# Shaping a minibinder for a DUF4296 protein

The target is a DUF4296 domain-containing protein from Chitinophagaceae, and the sequence used may be just one domain of it.

Target sequence: MSKFRLVVILLFSLAACRSNSSKNGILVADSMKVVMWDMMRADEVYLRMTAKDSTAAKRKENIRLYEQVFAIHGITKKQFDSSYRYYASHPSDFKRLLDSLDTYATRERSRLFEKKYGEPK

The binding site lies on the target's helices, where nonpolar residues such as Trp37, Met40, Tyr84, Phe94 and Leu98 mix with charged ones such as Asp43, Arg85, Lys95 and Asp102. The binder is an 87-residue miniprotein that starts without a reliable placement on the target.

Starting sequence: MLEEKFKKEVKEAAKKYPEIIRKEAEDGADKLLKELDKKGVKLTEEKLDELKDIFSSFIKIAYKNSGNKEQIKQSYFFFLRFLDEIL

Here is the predicted structure of the unmutated complex.
């Protein structure tokens, strides 16, 4: 067995284990803030959908968009809900998370504005 | 007594924001108090300060992230989830 095959197998195993091993993991604040921000951006998409088609709310389009956010981040709904429960039950940590999210959201909004209207130079 | 203090503090925290944000903040505070009463949870001075700080953060985030009043209402869903977890 070559050392290259072992390395490739280990890399795939680490990725698979990370996905499987996160069911009880609590997202650290830096990760949680990015997930929550992406969910808020999914809310913006949802609002545009309901403006075009008022039945989108009945079809749970916001839930579907949240599931896409979870998939992008390699987490499950259960992991997100457990993490949110952890922060909600630890008010000092939650306040710190929300302050970090506010700062992150401000930076991301500025970046998106610059990308849309700003010159790259 | 503490409930009335909480409602006053939320109203003051929301005073500097547009009316739609103030209304959502006041409605959320009323929902919180109803959920606390329904679950038999008693407010303490310490718990009230924590709830005020968390609620103020959600108001600020909702204002910053909103492009319109519908986005403000969606940001309210995160506050409702917080209420469900602490109650």
């Amino acid at each position: 067995m070559s050392k290259f095959r072992l390395v490739v197998i280990l890399l795939f195993s680490l990725a698979a284990c990370r996905s499987n091993s996160s069911k009880n993991g609590i997202l650290v604040a830096d990760s949680m803030k990015v997930v929550m921000w992406d969910m808020m951006r999914a809310d913006e998409v949802y609002l545009r959908m309901t403006a075009k088609d008022s039945t989108a709310a009945k079809r749970k389009e916001n839930i579907r968009l949240y599931e896409q956010v979870f998939a992008i981040h390699g987490i499950t709904k259960k992991q997100f809900d457990s993490s949110y429960r952890y922060y909600a039950s630890h008010p000092s940590d939650f306040k710190r998370l929300l302050d970090s999210l506010d700062t992150y959201a401000t930076r991301e909004r500025s970046r998106l504005f610059e990308k849309k209207y700003g010159e790259p130079k | 007594m503490l409930e009335e203090k909480f409602k006053k503090e939320v109203k003051e925290a929301a005073k500097k924001y547009p009316e739609i944000i103030r209304k959502e903040a006041e409605d959320g505070a009323d929902k919180l108090l109803k959920e606390l009463d329904k679950k038999g949870v008693k407010l303490t001075e310490e718990k009230l300060d924590e709830l005020k700080d968390i609620f103020s953060s959600f108001i600020k985030i909702a204002y910053k992230n909103s492009g319109n009043k519908e986005q403000i209402k969606q940001s309210y869903f995160f506050f409702l989830r917080f209420l469900d977890e602490i109650l």

All structures and binding effects here are computed, not measured. Each variant mutates the working design, meaning the best binder so far, and is compared with it.

## 1. Binder positions 54 and 58

Problem: How do p.Ile54Met and p.Phe58Tyr affect the binder?

Solution: The variant is predicted to underperform the working design and is dropped. These helix 3 mutations add flexibility and a hydroxyl, respectively. Neither design docks convincingly, so contacts cannot explain the decline.

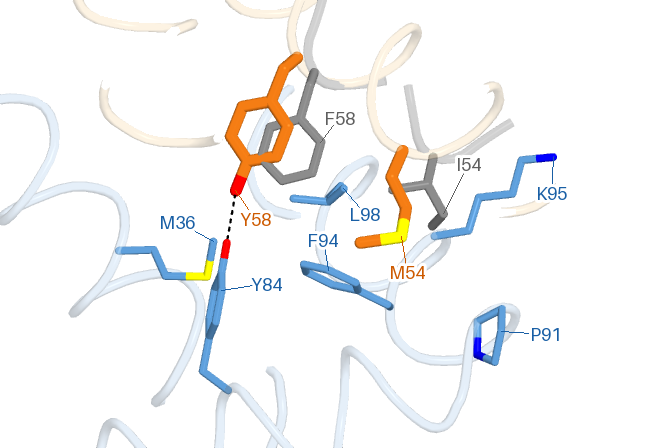
Mutations p.Ile54Met and p.Phe58Tyr with target Phe94, Lys95 and Leu98, showing old side chains in gray, new ones in orange and target residues in blue. In every panel, a dashed line is a polar contact in that particular model; the text goes by what most predictions agree on, which may be fewer bonds.

## 2. Binder position 54

Problem: What is the binding consequence of p.Ile54His?

Solution: Reduced binding is predicted, so Ile54 stays. A polar ring replaces a branched hydrocarbon in helix 3, but placement remains too uncertain to say why that hurts.

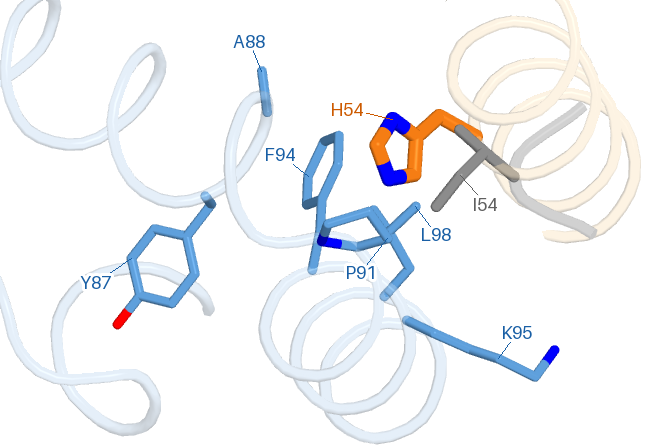
Mutation p.Ile54His with target Pro91, Phe94 and Leu98.

## 3. Binder position 66

Problem: Is p.Ser66Phe likely to make the binder stickier?

Solution: Yes, likely stickier, and the variant becomes the working design. The previously unplaced binder now docks, with loop residue Phe66 against target Trp37, Met40 and Glu44. A large aromatic ring plausibly provides a nonpolar anchor that serine cannot.

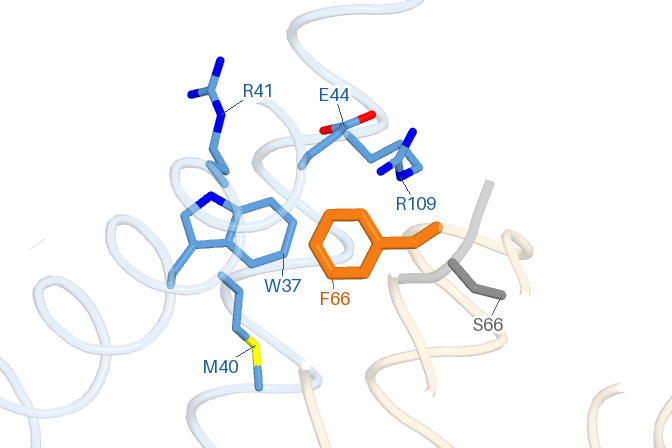
Mutation p.Ser66Phe with target Trp37, Met40 and Glu44.

## 4. Binder positions 53 and 78

Problem: Would a variant with p.Asp53Glu and p.Phe78Leu bind better or worse?

Solution: Neither; predicted binding is about the same, and the working design stands. In helix 3, Glu53 touches target Lys95 as aspartate does. In helix 4, Leu78 keeps the backbone hydrogen bond to target Tyr84 but loses the ring's packing against target Met36, Met39, Met40 and Tyr84. The contacts do not explain why this costs so little.

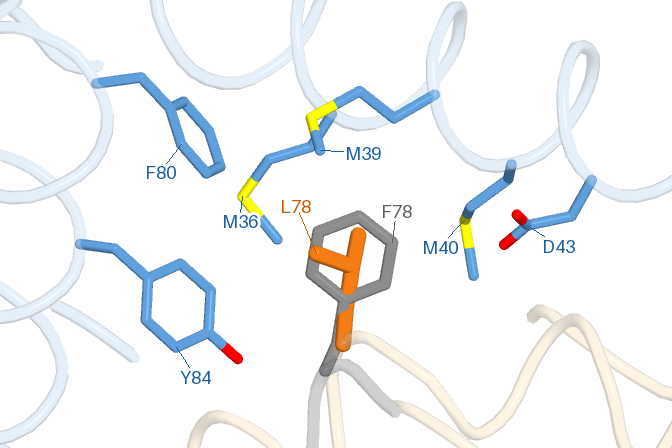
Mutation p.Phe78Leu with target Met36, Met39, Met40 and Tyr84.

## 5. Binder positions 61 and 66

Problem: How do p.Ile61Lys and p.Phe66Tyr compare with the working design?

Solution: The variant probably underperforms by a wide margin and is discarded. Its placement becomes unreliable. In the working design, Ile61 of helix 3 nestles against target Met40, Leu98, Leu101 and Asp102, while Phe66 meets target Trp37, Met40 and Glu44. Either a new charge or a new hydroxyl could disturb these largely nonpolar patches.

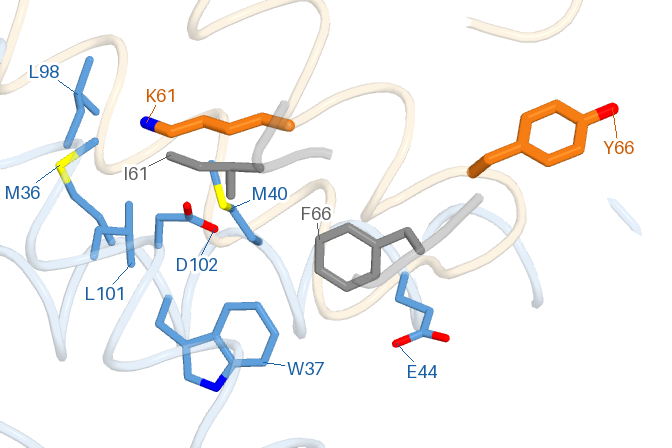
Mutations p.Ile61Lys and p.Phe66Tyr, laid onto the earlier design's pose, with target Trp37, Met40 and Leu98.

## 6. Binder positions 61 and 86

Problem: What do p.Ile61Tyr and p.Ile86Phe do to binding?

Solution: Predicted binding is reduced, and both isoleucines stay. The variant has no dependable docking. Tyrosine may be too bulky or polar for the patch around target Leu98 that holds Ile61. Loop residue Ile86 only grazes target Ala88, though its replacement could also contribute.

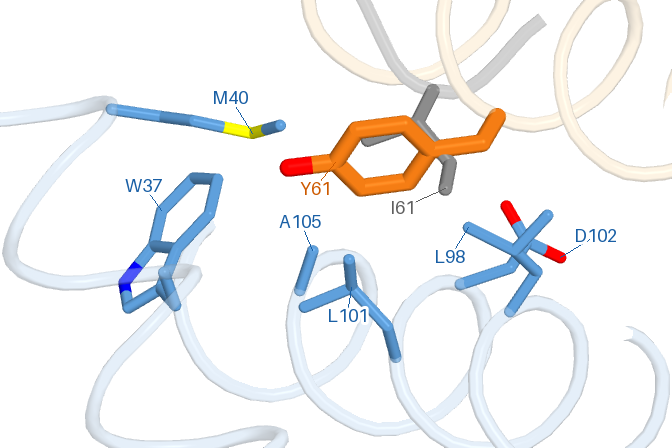
Mutation p.Ile61Tyr with target Met40, Leu98, Leu101 and Asp102.

## 7. Binder positions 79 and 82

Problem: Are p.Phe79Ile and p.Phe82Leu likely to make the binder stickier?

Solution: No, binding is likely unchanged, and neither is kept. In helix 4, Phe79 merely brushes target Tyr84, and Ile79 makes no lasting contact. Loop residue Leu82 retains target Tyr84 and Ala88 but loses target Phe94. Smaller nonpolar side chains appear tolerable in this arrangement.

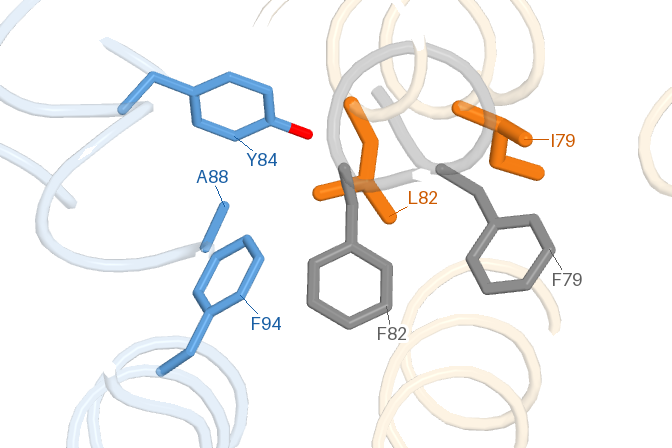
Mutations p.Phe79Ile and p.Phe82Leu with target Tyr84, Ala88 and Phe94.

## 8. Binder positions 78 and 81

Problem: Would p.Phe78Leu with p.Arg81Ile bind better or worse?

Solution: Worse; predicted binding drops, and the pair is set aside. Leu78 trades the target's methionine cluster and Tyr84 for target Tyr66. Loop residue 81 loses its salt bridge to target Asp81 and its contact with target Tyr84. Since variant 4 tolerates Leu78, losing arginine is the likelier cause, although it is not tested alone.

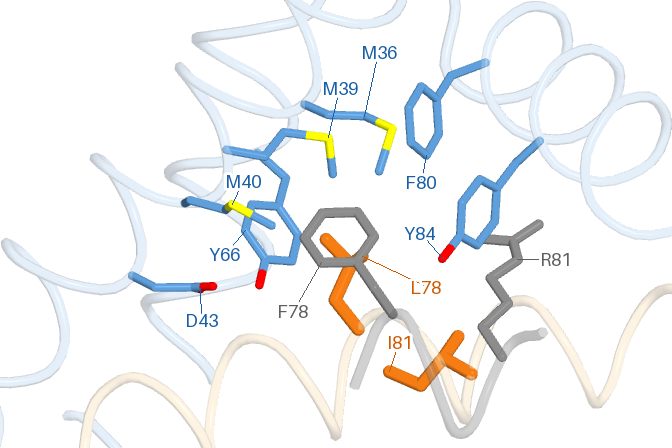
Mutations p.Phe78Leu and p.Arg81Ile with target Met40, Tyr66 and Tyr84.

## 9. Binder positions 54 and 65

Problem: How do p.Ile54Leu and p.Asn65His affect the binder?

Solution: The variant probably outperforms the working design by a wide margin, and replaces it. Both mutations lie in helix 3. Leu54 keeps target Phe94 and exchanges target Leu98 for Lys95. Like asparagine, His65 touches target Trp37 and hydrogen-bonds through its backbone to target Arg109. It no longer packs against that arginine, but reaches target Ala105 and Thr106 and hydrogen-bonds to both the side chain and backbone of target Asp102.

Elsewhere, binder Gln74 gains a hydrogen bond to target Asp43, and binder Phe79 engages target Met40 and Tyr84. Histidine's ability to both pack and hydrogen-bond may help, but the mutations cannot be credited separately.

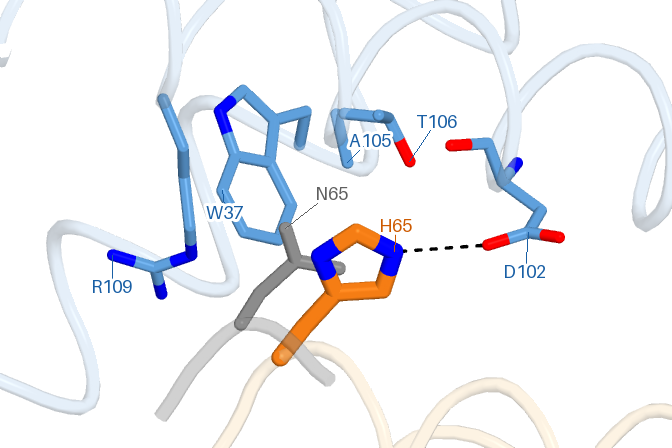
Mutation p.Asn65His with target Trp37, Asp102, Ala105, Thr106 and Arg109.

## 10. Binder position 86

Problem: What is the binding consequence of p.Ile86Arg?

Solution: Sharply reduced binding is predicted, so Ile86 remains. Isoleucine now rests against target Ala88 and Ser89, whereas arginine ends up near the likewise positive target Lys77. Lost packing and charge repulsion probably both matter. Binder Gln74 also loses its hydrogen bond to target Asp43.

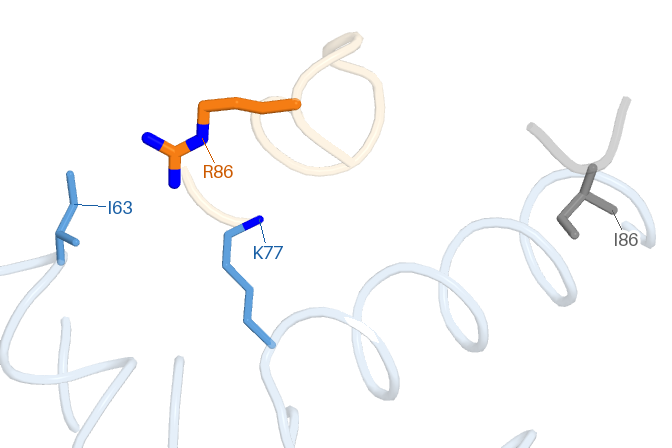
Mutation p.Ile86Arg, with the old binder laid onto the new pose, beside target Ile63 and Lys77.

## 11. Binder position 79

Problem: Is p.Phe79Met likely to make the binder stickier?

Solution: No, likely much less sticky, and Phe79 stays. Methionine preserves the contact with target Met40 and the backbone hydrogen bond to target Tyr84, but misses target Leu98. The ring seems to matter now that it spans target Met40 and Leu98, unlike its marginal role when variant 7 replaces it.

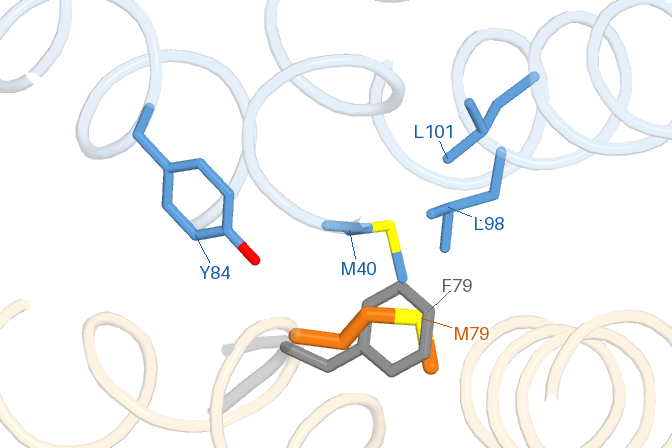
Mutation p.Phe79Met with target Met40, Tyr84 and Leu98.

## 12. Binder positions 74 and 85

Problem: Would p.Gln74Met with p.Glu85Ser bind better or worse?

Solution: Much worse; predicted binding drops steeply, and neither is adopted. In helix 4, Met74 adds target Tyr46 to its neighbours but forfeits the hydrogen bond to target Asp43. Loop residue Ser85 hydrogen-bonds to target Arg85 and Ser89 but cannot keep glutamate's salt bridge to that arginine. The new contacts apparently fail to replace the old polar pairings.

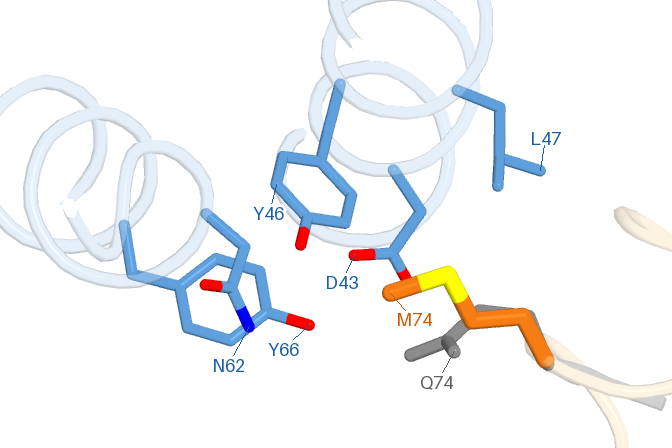
Mutation p.Gln74Met with target Asp43, Tyr46 and Leu47.

## 13. Binder positions 79 and 86

Problem: How do p.Phe79Gly and p.Ile86Thr compare with the working design?

Solution: The variant probably falls far short and is dropped. The binder shifts, and neither new residue holds the target: position 79 loses target Met40, Tyr84 and Leu98, and position 86 loses target Ala88 and Ser89. Both mutations remove nonpolar surface, and glycine may also loosen helix 4.

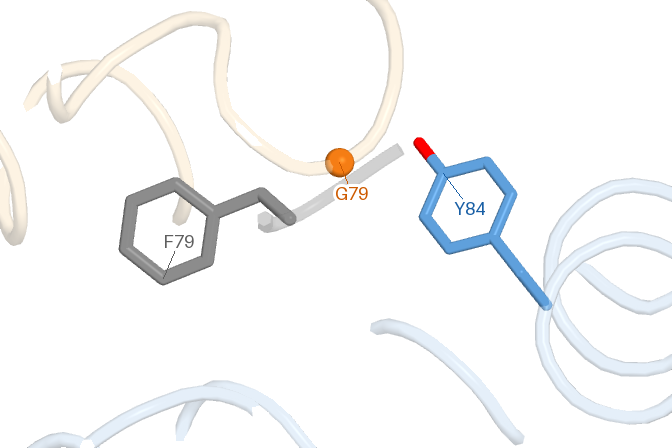
Mutation p.Phe79Gly, with the old binder laid onto the new pose, beside target Tyr84.

## 14. Binder positions 85 and 86

Problem: What do p.Glu85Ser and p.Ile86Val do to binding?

Solution: Greatly reduced binding is predicted, and the working design stands. Ser85 touches target Arg85 without a salt bridge, while Val86 keeps target Ala88 but loses target Ser89. Variant 12 also loses that bridge, making it a suspect, though neither variant isolates it.

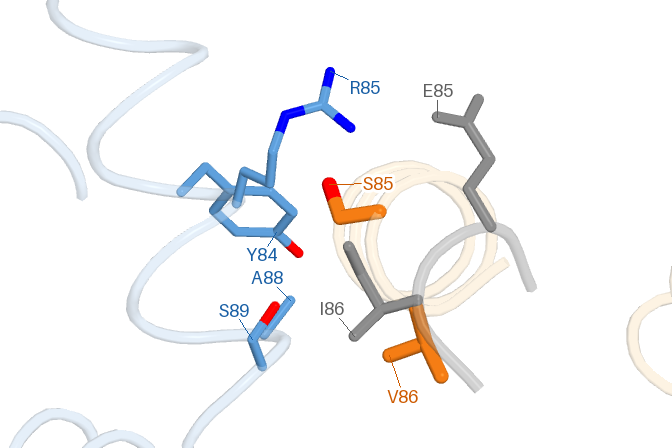
Mutations p.Glu85Ser and p.Ile86Val with target Arg85, Ala88 and Ser89.

## 15. Binder positions 64 and 82

Problem: Are p.Lys64Arg and p.Phe82Ile likely to make the binder stickier?

Solution: No, likely far less sticky, so neither is kept. In helix 3, Arg64 preserves lysine's salt bridge to target Asp102 and hydrogen bond to target Thr106. Ile82 keeps target Tyr84 but loses target Asp81 and Arg85. Binder Phe66 and Phe78 also lose packing. Position 82 looks the likelier cause, although leucine is tolerated there in the earlier setting of variant 7.

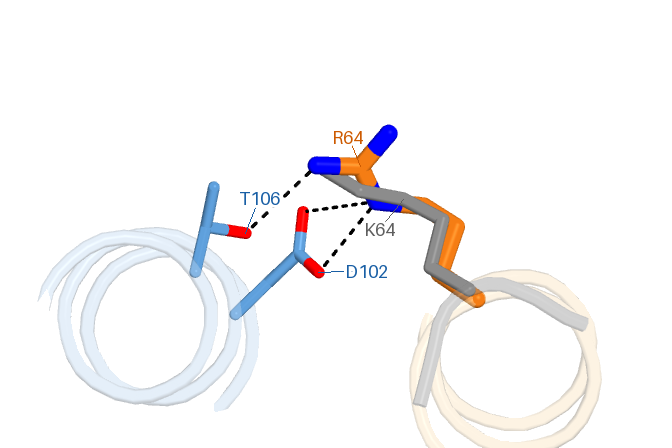
Mutation p.Lys64Arg with target Asp102 and Thr106.

## 16. Binder positions 54 and 64

Problem: Would p.Leu54Glu with p.Lys64Leu bind better or worse?

Solution: Much worse by prediction, and the variant is discarded. It no longer docks reliably. Glutamate brings charge to a position that touches target Phe94, while leucine cannot form lysine's bonds to target Asp102 and Thr106. Either mismatch could be responsible.

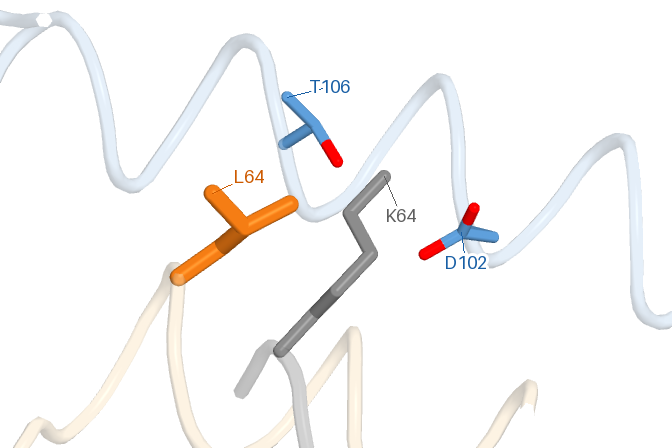
Mutation p.Lys64Leu with target Asp102 and Thr106.

## 17. Binder positions 53 and 86

Problem: How do p.Asp53Glu and p.Ile86Val affect the binder?

Solution: The variant probably outperforms the working design and takes its place. Glu53 lies against target Lys95, which the shorter aspartate only skims, and Val86 retains target Ala88 and Ser89. Longer reach toward a positive residue may help, but neither mutation is tested alone. Valine's success here further implicates Ser85 in variant 14.

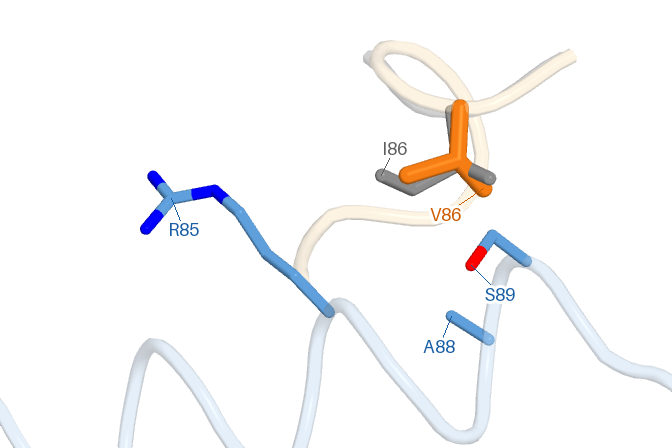
Mutation p.Ile86Val with target Arg85, Ala88 and Ser89.

## 18. Binder positions 57 and 83

Problem: What is the binding consequence of p.Ser57Asn with p.Leu83Glu?

Solution: Strongly reduced binding is predicted, and both are dropped. The binder's placement becomes uncertain. In the working design, Ser57 of helix 3 touches target Leu98, and loop residue Leu83 touches target Ala88. Asparagine may fit poorly, or glutamate may bring charge to a nonpolar contact.

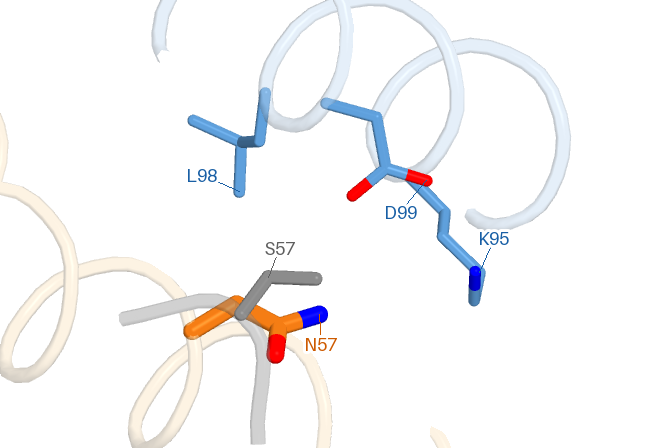
Mutation p.Ser57Asn with target Lys95, Leu98 and Asp99.

## 19. Binder position 57

Problem: Is p.Ser57Ala likely to make the binder stickier?

Solution: No, likely much less sticky, so Ser57 stays. Alanine keeps target Leu98 and adds target Lys95, so local contacts do not explain the loss. Farther away, binder Phe78 and Arg81 lose packing against target Tyr84, which may reflect a subtle change in fit.

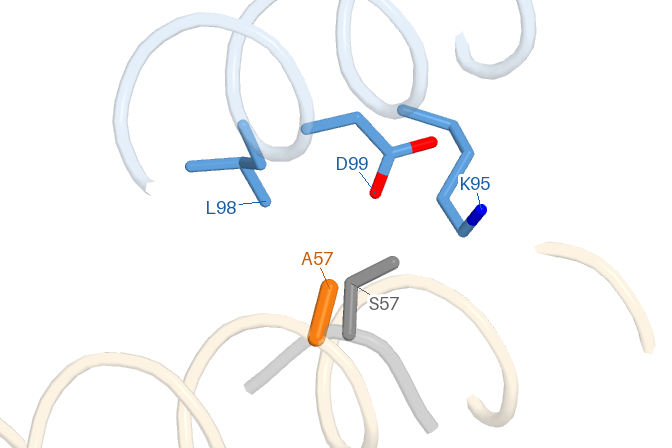
Mutation p.Ser57Ala with target Lys95, Leu98 and Asp99.

## What this target wants from a binder

The best design is variant 17, carrying p.Asp53Glu, p.Ile54Leu, p.Asn65His, p.Ser66Phe and p.Ile86Val. It has a confidently modelled interface and is predicted to bind far better than the start.

Final sequence: MLEEKFKKEVKEAAKKYPEIIRKEAEDGADKLLKELDKKGVKLTEEKLDELKELFSSFIKIAYKHFGNKEQIKQSYFFFLRFLDEVL

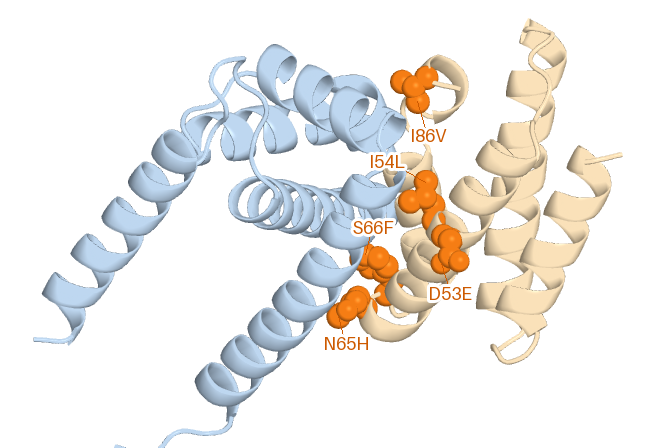
The final complex, with the target in pale blue, the binder in pale orange and side chains that differ from the start as orange spheres.

The predictions favor a nonpolar centre. Binder Phe66 covers target Trp37 and Met40, and binder Phe79 spans target Met40 and Leu98; each has support from a single mutation. Binder Leu54, Phe58 and Ile61 line the patch around target Phe94 and Leu98. Binder Phe78 and Phe82 meet target Tyr84, while Leu83 and a compact, branched residue at binder position 86 cover target Ala88.

Around that centre, the predictions favor matched polar partners: binder Lys64 and His65 at target Asp102, binder Glu85 at target Arg85, and binder Glu53 beside target Lys95. They also favor retaining binder Ser57, Gln74 and Arg81. Much of this evidence comes from paired mutations, so individual contributions remain uncertain.

The predictions argue against charge at nonpolar binder positions 54, 61, 83 and 86, against replacing an engaged Phe79, and against giving up salt bridges. Even conservative mutations need checking, because their modelled effects depend on how the rest of the binder sits.